# A nanobody against bacterial 3-hydroxypropanoate dehydrogenase

Target, 3-hydroxypropanoate dehydrogenase: MMDFAQLIRERQSVRSYADTPVEPEKLAMLVDAVRLAPSASNAQPWKLVMVDDPVLRGEIAQATFSQAIAFNRFAPQAPVIAVLTIERTRTITQIGGWLKDREYQLIDIGIAAEHLCLQAAELGLGTCMIGWFNEKKIKHLLRIPRGTRIGLLVTIGYPAEGYPVRPKVRKETAQMSSFNGY

Starting nanobody, numbered sequentially like the target: QVQLQESGGGLVQAGGSLRLSCAASGNIRNFIQLGWYRQAPGKERELVASIIIDDNIYYADSVKGRFTISRDNAKNTVYLQMNSLKPEDTAVYYCAAFSFKGGTFWGGEDSLRGYWGQGTQVTVSS

Co-folded model of the target and the binder:
């Protein structure tokens, strides 16, 4: 089986998907991966909405690009789109102000989303996080309350046949890390 | 502020070729989308071709197979090679680049900052 170090290397943003539907048991494992993510003060400031209905999923995908902006045009190919909201919690809301609370919660949302993406990769699925979308339209389609923000979306599906594992372009270790001082 | 300057437009006979260039005053690697747009008289501006993150490329159906977008990162320049030109390709062509405001990429259309060139005329005669 794939060890964790190999999983980190193989997990990538997948932007071309096969038609193959995703098995319900795999989707359940992705939900559980998000559920098990850590968060500040264990606040769990998210709700995960899995969208696999072809019509609704298609409408969500259309909200991730426009006539002028093309960088998410792959989204309609993905048979599943997950939506992670930013949920207000008693612990986070009581401690900080509105802007500071949202910045704090975005770290938690990122961790939960990467749990989903890593679990998907382990199951042979591809994912891509989407941060640009028509929030108002998606909230209307999913009946998300007006005061609730969407943190990000995740496309989910089997990578298209022959989809390559791309080389990772990363800073050298000495450029991005150090010990005991900056 | 990033400035974009198009060049290479002009008059060409149908079936001919033109190469448009778009010189940027800033590092083009910093943009999430670089593209060419066109606007014919009395029509809405339309996306013709774009380069997106991870060198994904988009072409409008009307130009697919005839136009090629490319970039030279060292020269901060985006190109549009236009072959097999038709009279319906006649338009003002604009270069545009998009980035996220404030260093974040979360949100909708209001989260993007767009930079546009002044445009260059392409006229294809029959």
């Amino acid at each position: 089986m794939m060890d964790f170090a190999q999983l980190i290397r193989e997990r990538q943003s997948v932007r071309s998907y096969a038609d193959t539907p995703v098995e319900p048991e795999k989707l359940a494992m992705l939900v559980d991966a998000v559920r098990l993510a850590p968060s500040a003060s264990n606040a769990q400031p998210w709700k995960l909405v899995m969208v696999d209905d072809p019509v609704l999923r298609g409408e969500i995908a259309q909200a991730t690009f426009s006539q002028a902006i093309a960088f998410n045009r792959f989204a309609p190919q993905a048979p599943v789109i997950a939506v992670l909201t930013i949920e207000r919690t008693r612990t986070i809301t009581q401690i900080g102000g509105w802007l500071k609370d949202r910045e704090y919660q975005l770290i938690d949302i990122g961790i939960a989303a990467e749990h989903l993406c890593l679990q998907a990769a382990e199951l042979g699925l591809g994912t891509c996080m989407i941060g640009w979308f028509n929030e108002k339209k998606i909230k209307h389609l999913l009946r998300i309350p007006r005061g609730t923000r969407i943190g990000l979306l995740v496309t989910i599906g089997y990578p298209a046949e022959g989809y390559p594992v791309r080389p990772k372009v990363r800073k050298e270790t000495a450029q991005m890390s150090s010990f005991n001082g900056y | 502020q990033v400035q974009l300057q198009e060049s290479g437009g002009g008059l060409v006979q149908a079936g001919g070729s033109l190469r448009l260039s778009c010189a940027a005053s800033g590092n083009i690697r910093n943009f999430i989308q670089l593209g060419w747009y066109r606007q014919a008289p009395g029509k809405e501006r339309e996306l013709v071709a774009s380069i997106i993150i991870d060198d994904n490329i988009y072409y409008a159906d009307s130009v697919k197979g005839r136009f090629t977008i490319s970039r030279d990162n060292a020269k901060n320049t985006v190109y549009l090679q236009m072959n097999s030109l038709k009279p319906e390709d006649t338009a003002v062509y604009y270069c545009a680049a998009f980035s996220f405001k404030g260093g974040t990429f979360w949100g909708g259309e209001d989260s993007l900052r767009g930079y546009w060139g002044q445009g260059t005329q392409v006229t294809v005669s029959s």

All structures and effects on binding described here were computed, and none was measured experimentally.

## Around the target's Ala70 and Arg15

Predicted binding fell sharply after Q33M+S111I, and the starting design remained the reference. The nanobody's Gln33, in CDR1, had hydrogen-bonded to the target backbone at Ala68 and Ala70 while resting against Ile69. Ser111, in CDR3, had hydrogen-bonded to the target's Trp132. The hydrophobic replacements were poorly suited to those bonds, which may explain why the mutant could not be placed reliably.

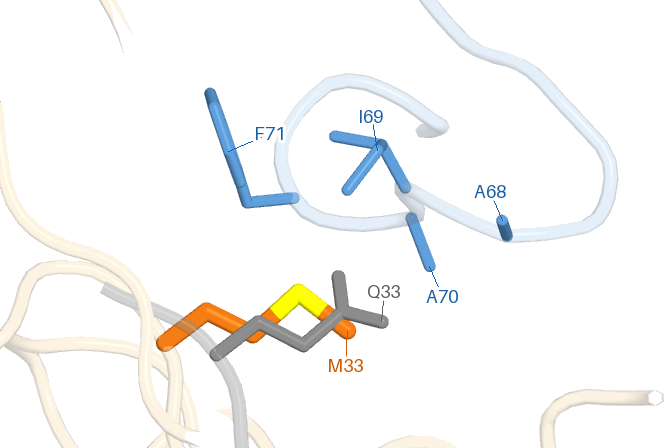
Q33M beside the target's Ala68 to Phe71, with the old side chain gray, the new one orange and target residues blue. In every panel, a dashed line is a polar contact in that particular model; the discussion ignores those that don't recur across predictions.

For Q33L+D54Y, the modeled verdict was strongly unfavorable, again without a dependable binding mode. Leucine removed the amide at position 33, and tyrosine removed the charge with which Asp54, in CDR2, had formed salt bridges to the target's Arg15 and Arg166. Either loss could have been responsible.

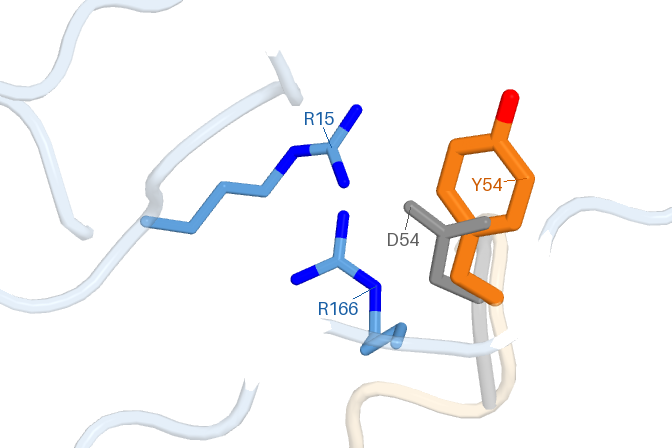
D54Y near the target's Arg15 and Arg166, with the mutant laid onto the earlier design's pose.

Y58F left predicted affinity about level, and the reference stood. Phenylalanine at this CDR2 position lay against the target's Ala70 and Arg73 just as tyrosine had, suggesting that the hydroxyl contributed little.

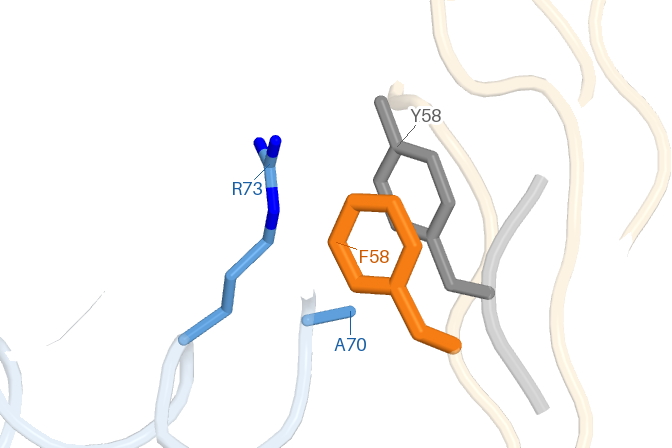
Y58F with the target's Ala70 and Arg73.

## CDR3 and the target's Trp132

Binding was predicted to weaken after G107Y+G108L+L112Y, and the mutant's position was uncertain. The CDR3 glycines had made backbone hydrogen bonds with the target loop from Gly131 to Phe133, a close approach that bulky side chains could obstruct. Leu112 had nestled against the target's Ile69, Phe71 and Trp132, where tyrosine may have been too large.

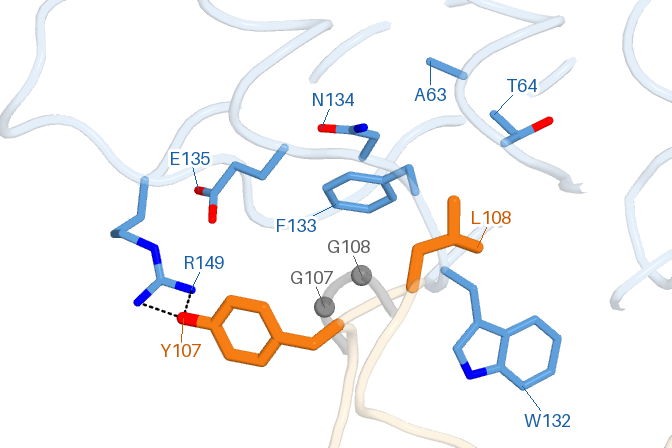
G107Y+G108L among target residues including Trp132, Phe133 and Arg149.

The computed verdict on I52V+L112R was unfavorable, and no convincing complex emerged. Valine shortened a CDR2 side chain that had touched the target's Ala70 and Phe71, while arginine brought charge to Leu112's hydrophobic site. Burying that charge was a plausible cost, though the two mutations were not separated.

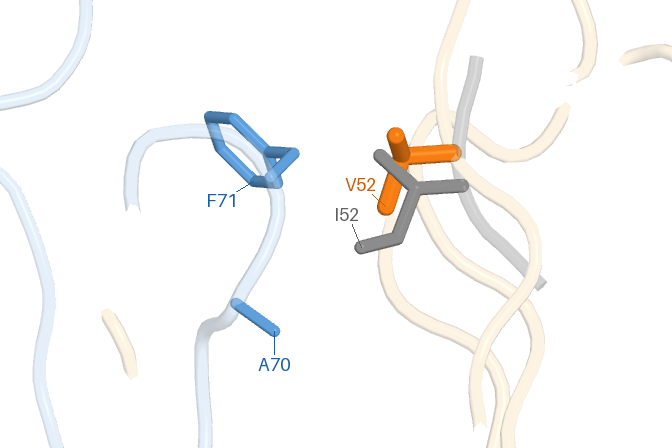
I52V beside the target's Ala70 and Phe71.

W106Y+E109T gave a gain in predicted affinity and became the reference. In CDR3, Tyr106 kept tryptophan's contact with the target's Gly131. Thr109 gave up glutamate's hydrogen bond to the target's Ser66 but stayed against Trp132, adding a hydrogen bond to it through the backbone.

Nearby, the nanobody's Phe100 reached the target's Phe71, and Phe105 reached Ile86 and Leu106. Ile52 lost the target's Ala70, and Gly107 and Gly108 lost some of their backbone bonding. The benefit may have come from the loop settling into better hydrophobic packing, but neither mutation could be credited alone.

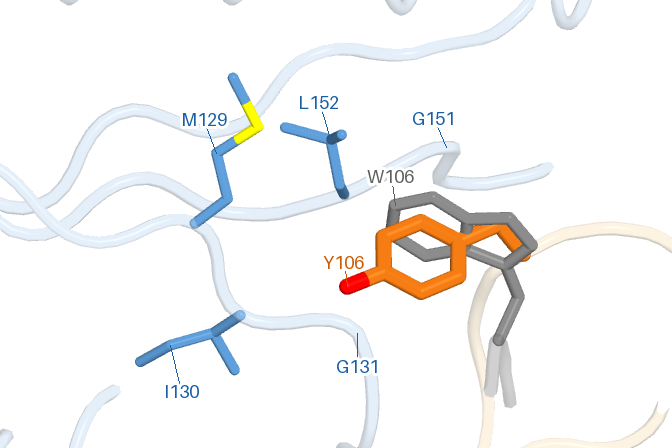
W106Y with the target's Met129 to Gly131, Gly151 and Leu152.

Modeled binding dropped steeply after I32P+D54S+L112M, leaving no trustworthy placement. Proline constrained CDR1 where Ile32 had met the target's Phe71, and serine removed the charge paired with Arg15 and Arg166. Methionine kept position 112 hydrophobic but changed its shape against the target's Ile69, Phe71 and Trp132. Any of these could have contributed.

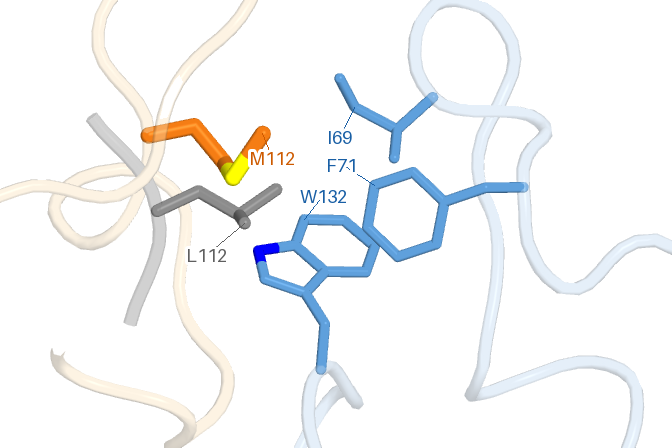
L112M with the target's Ile69, Phe71 and Trp132.

For F105N, the predicted verdict was neutral, so the reference was unchanged. The CDR3 phenylalanine had touched the target's Ile86, Arg102, Leu106 and Arg149, whereas asparagine found no lasting partner. That packing was apparently dispensable, however substantial it looked.

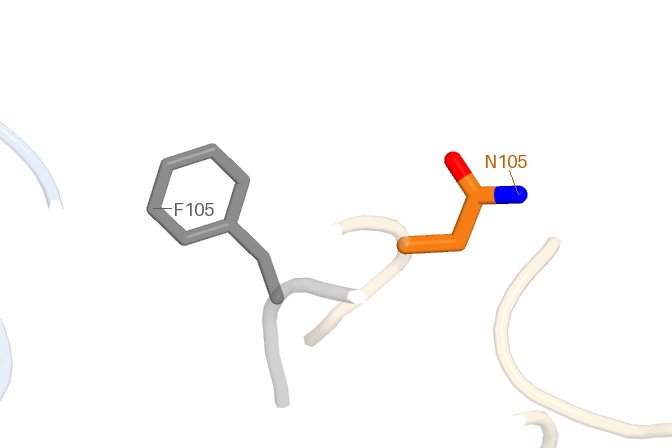
F105N, with the old binder laid onto the new pose and no target residue close enough to draw.

## From the target's Arg15 to Gly131

N56R raised predicted affinity and was carried forward. Asn56, in CDR2, had only grazed the target's Arg15. The longer arginine lay against it and hydrogen-bonded to the target backbone at Phe71. Those additions seemed to outweigh both the proximity of like charges and the losses elsewhere: Asp54's salt bridge to the target's Arg166 and Thr109's backbone bond to Trp132.

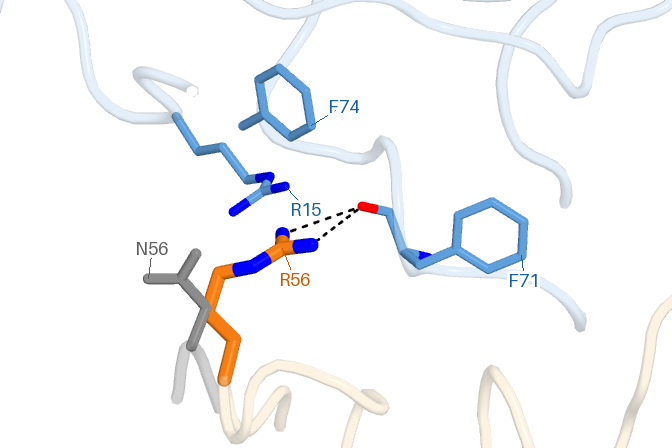
N56R with the target's Arg15, Phe71 and Phe74.

Predicted binding improved after S99E+Y106G+T109E, and this CDR3 mutant became the reference. Position 99 had no persistent target contact as either serine or glutamate. Tyr106 had only brushed the target's Gly131, Ile150 and Gly151, and glycine brushed these along with Phe133 and Arg149. The restored Glu109 touched the target's Trp132 more lightly than threonine had. These contacts did not explain the gain, although an extra glycine may have eased the loop's conformation.

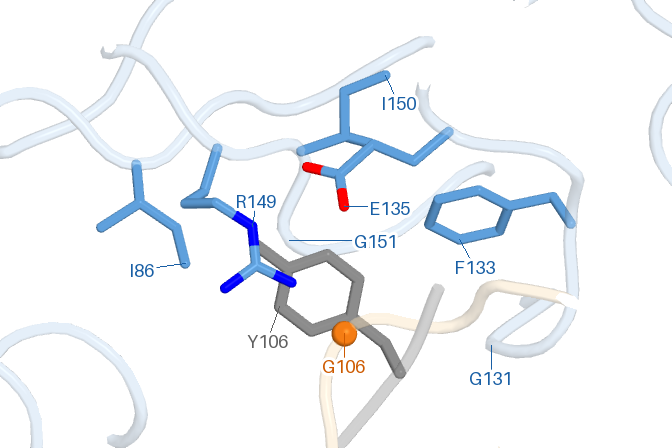
Y106G among target residues including Gly131, Phe133 and Arg149 to Gly151.

The modeled verdict on Y58A+L112K was heavily unfavorable, with no reliable fit to the target. Alanine removed the ring that had covered the target's Ala70 and Arg73, and lysine introduced charge beside Ile69, Phe71 and Trp132. Both plausibly disrupted packing.

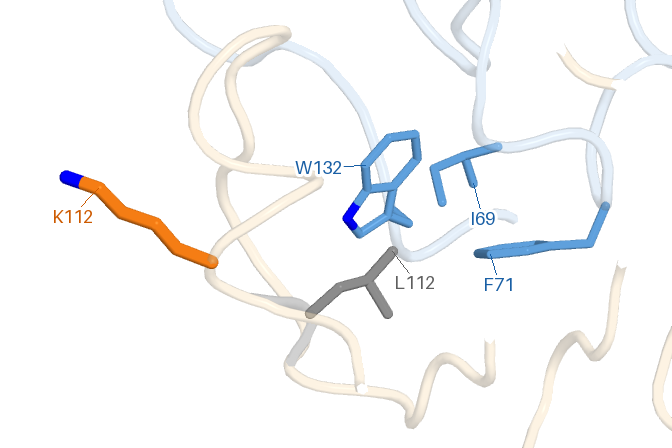
L112K near the target's Ile69, Phe71 and Trp132, with the mutant laid onto the earlier design's pose.

## Around the target's Phe71

I32V+I52L+F105Y lowered predicted affinity. Val32 and Leu52 both still met the target's Phe71, while the ring at 105 moved from the target's Leu106 to Gly131. The nanobody's Glu109 regained its bond to the target's Ser66, but Gln33 lost a bond it had acquired to the Phe71 backbone. A poorer fit around Phe71 was one possible cause.

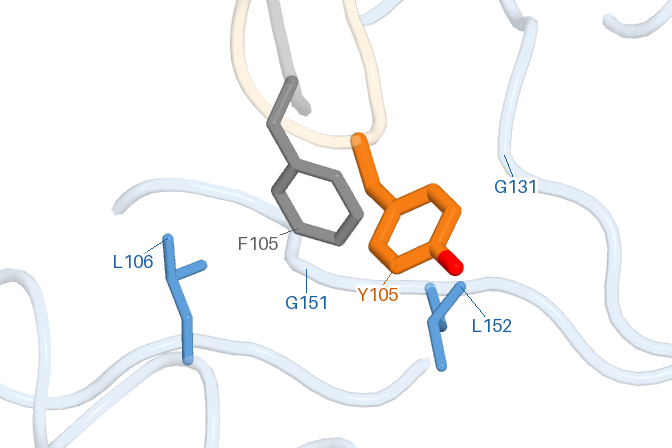
F105Y with the target's Leu106, Gly131, Gly151 and Leu152.

Computed binding declined after N30R+I53G. Neither position, in CDR1 and CDR2 respectively, held a steady target contact before or after. Ile52 regained the target's Ala70, but Asp54 lost its salt bridge to Arg15. The effect was presumably indirect, perhaps because glycine loosened CDR2 next to the aspartate.

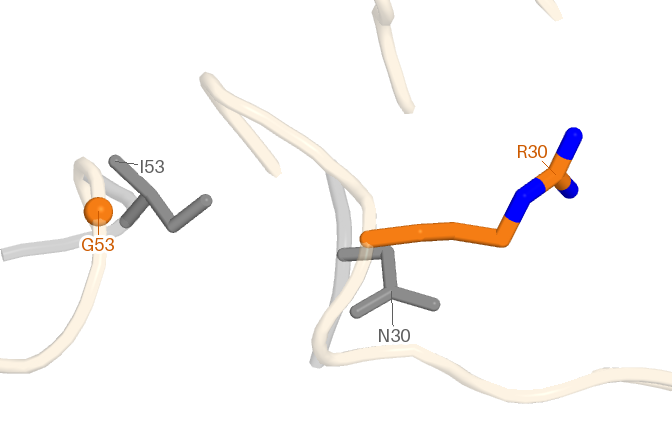
N30R+I53G, with no target residue close enough to draw.

For I52L alone, the predicted verdict was unfavorable. Leucine touched the target's Phe71 just as isoleucine had, so the contacts offered no explanation. Isoleucine's particular shape may have fitted better, and this mutation could have accounted for some of the loss with I32V+I52L+F105Y.

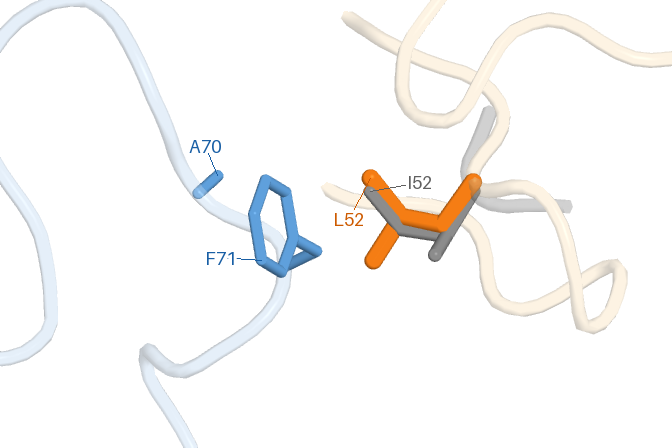
I52L beside the target's Ala70 and Phe71.

Q33Y+R56W brought a large loss in predicted affinity. Tyr33 lay along the target's Ile69, Ala70 and Phe71 and kept the backbone bond to Ala70, but lost glutamine's bonds to Ala68 and Phe71. Trp56 spread across the target's Arg15, Phe71, Arg73 and Phe74 without arginine's bond to the Phe71 backbone. Elsewhere, Glu109 bonded to the target's Ser66 and Phe100 lost Phe71. Broader aromatic packing apparently could not replace the hydrogen bonds.

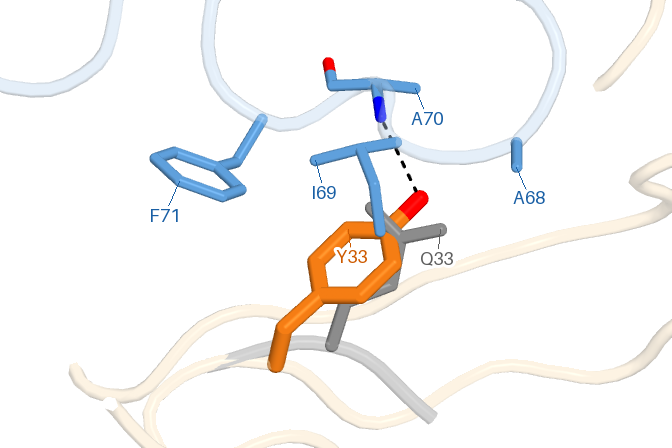
Q33Y with the target's Ala68 to Phe71.

## What this target wants

The best design overall was the reference established by S99E+Y106G+T109E. It differed from the start by N56R+S99E+W106G, since position 109 had returned to glutamate. It was predicted to bind far better than the start, with moderate confidence in its modeled interface.

Final nanobody: QVQLQESGGGLVQAGGSLRLSCAASGNIRNFIQLGWYRQAPGKERELVASIIIDDRIYYADSVKGRFTISRDNAKNTVYLQMNSLKPEDTAVYYCAAFEFKGGTFGGGEDSLRGYWGQGTQVTVSS

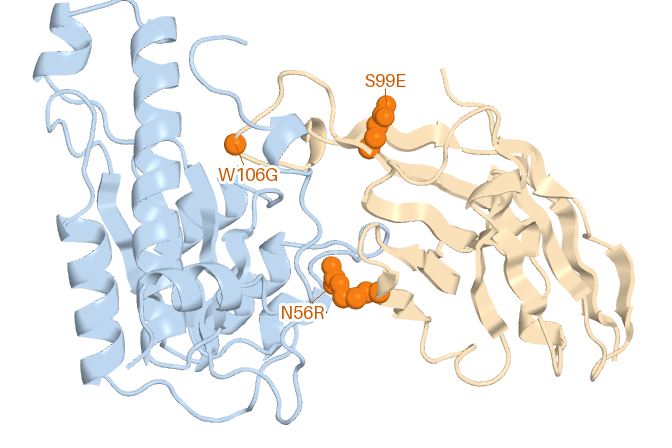
The final complex, with the target pale blue, the nanobody pale orange and side chains that differ from the start shown as orange spheres.

The predictions favored a binder that offered hydrogen bonds to the target backbone from Ala68 to Phe71, here through Gln33, framework Tyr37 and Arg56. They also favored hydrophobic cover for the target's Ile69, Phe71 and Trp132, supplied by Ile32, Ile52, Phe98, Phe100 and Leu112. Asp54 paired with the target's Arg15, while Gly108 and Ser111 hydrogen-bonded to the Trp132 loop. Position 58 accepted either tyrosine or phenylalanine, and neither 105 nor 106 needed an aromatic ring.

The clearest single mutations argued for arginine at 56 and against leucine at 52. Every mutant that replaced Gln33, Asp54 or Leu112 was predicted to bind worse, as was the one that enlarged Gly107 and Gly108, though all carried other mutations too. With that caveat, the models favored avoiding charge at 112, keeping 107 and 108 small, and not trading backbone hydrogen bonds for hydrophobic bulk.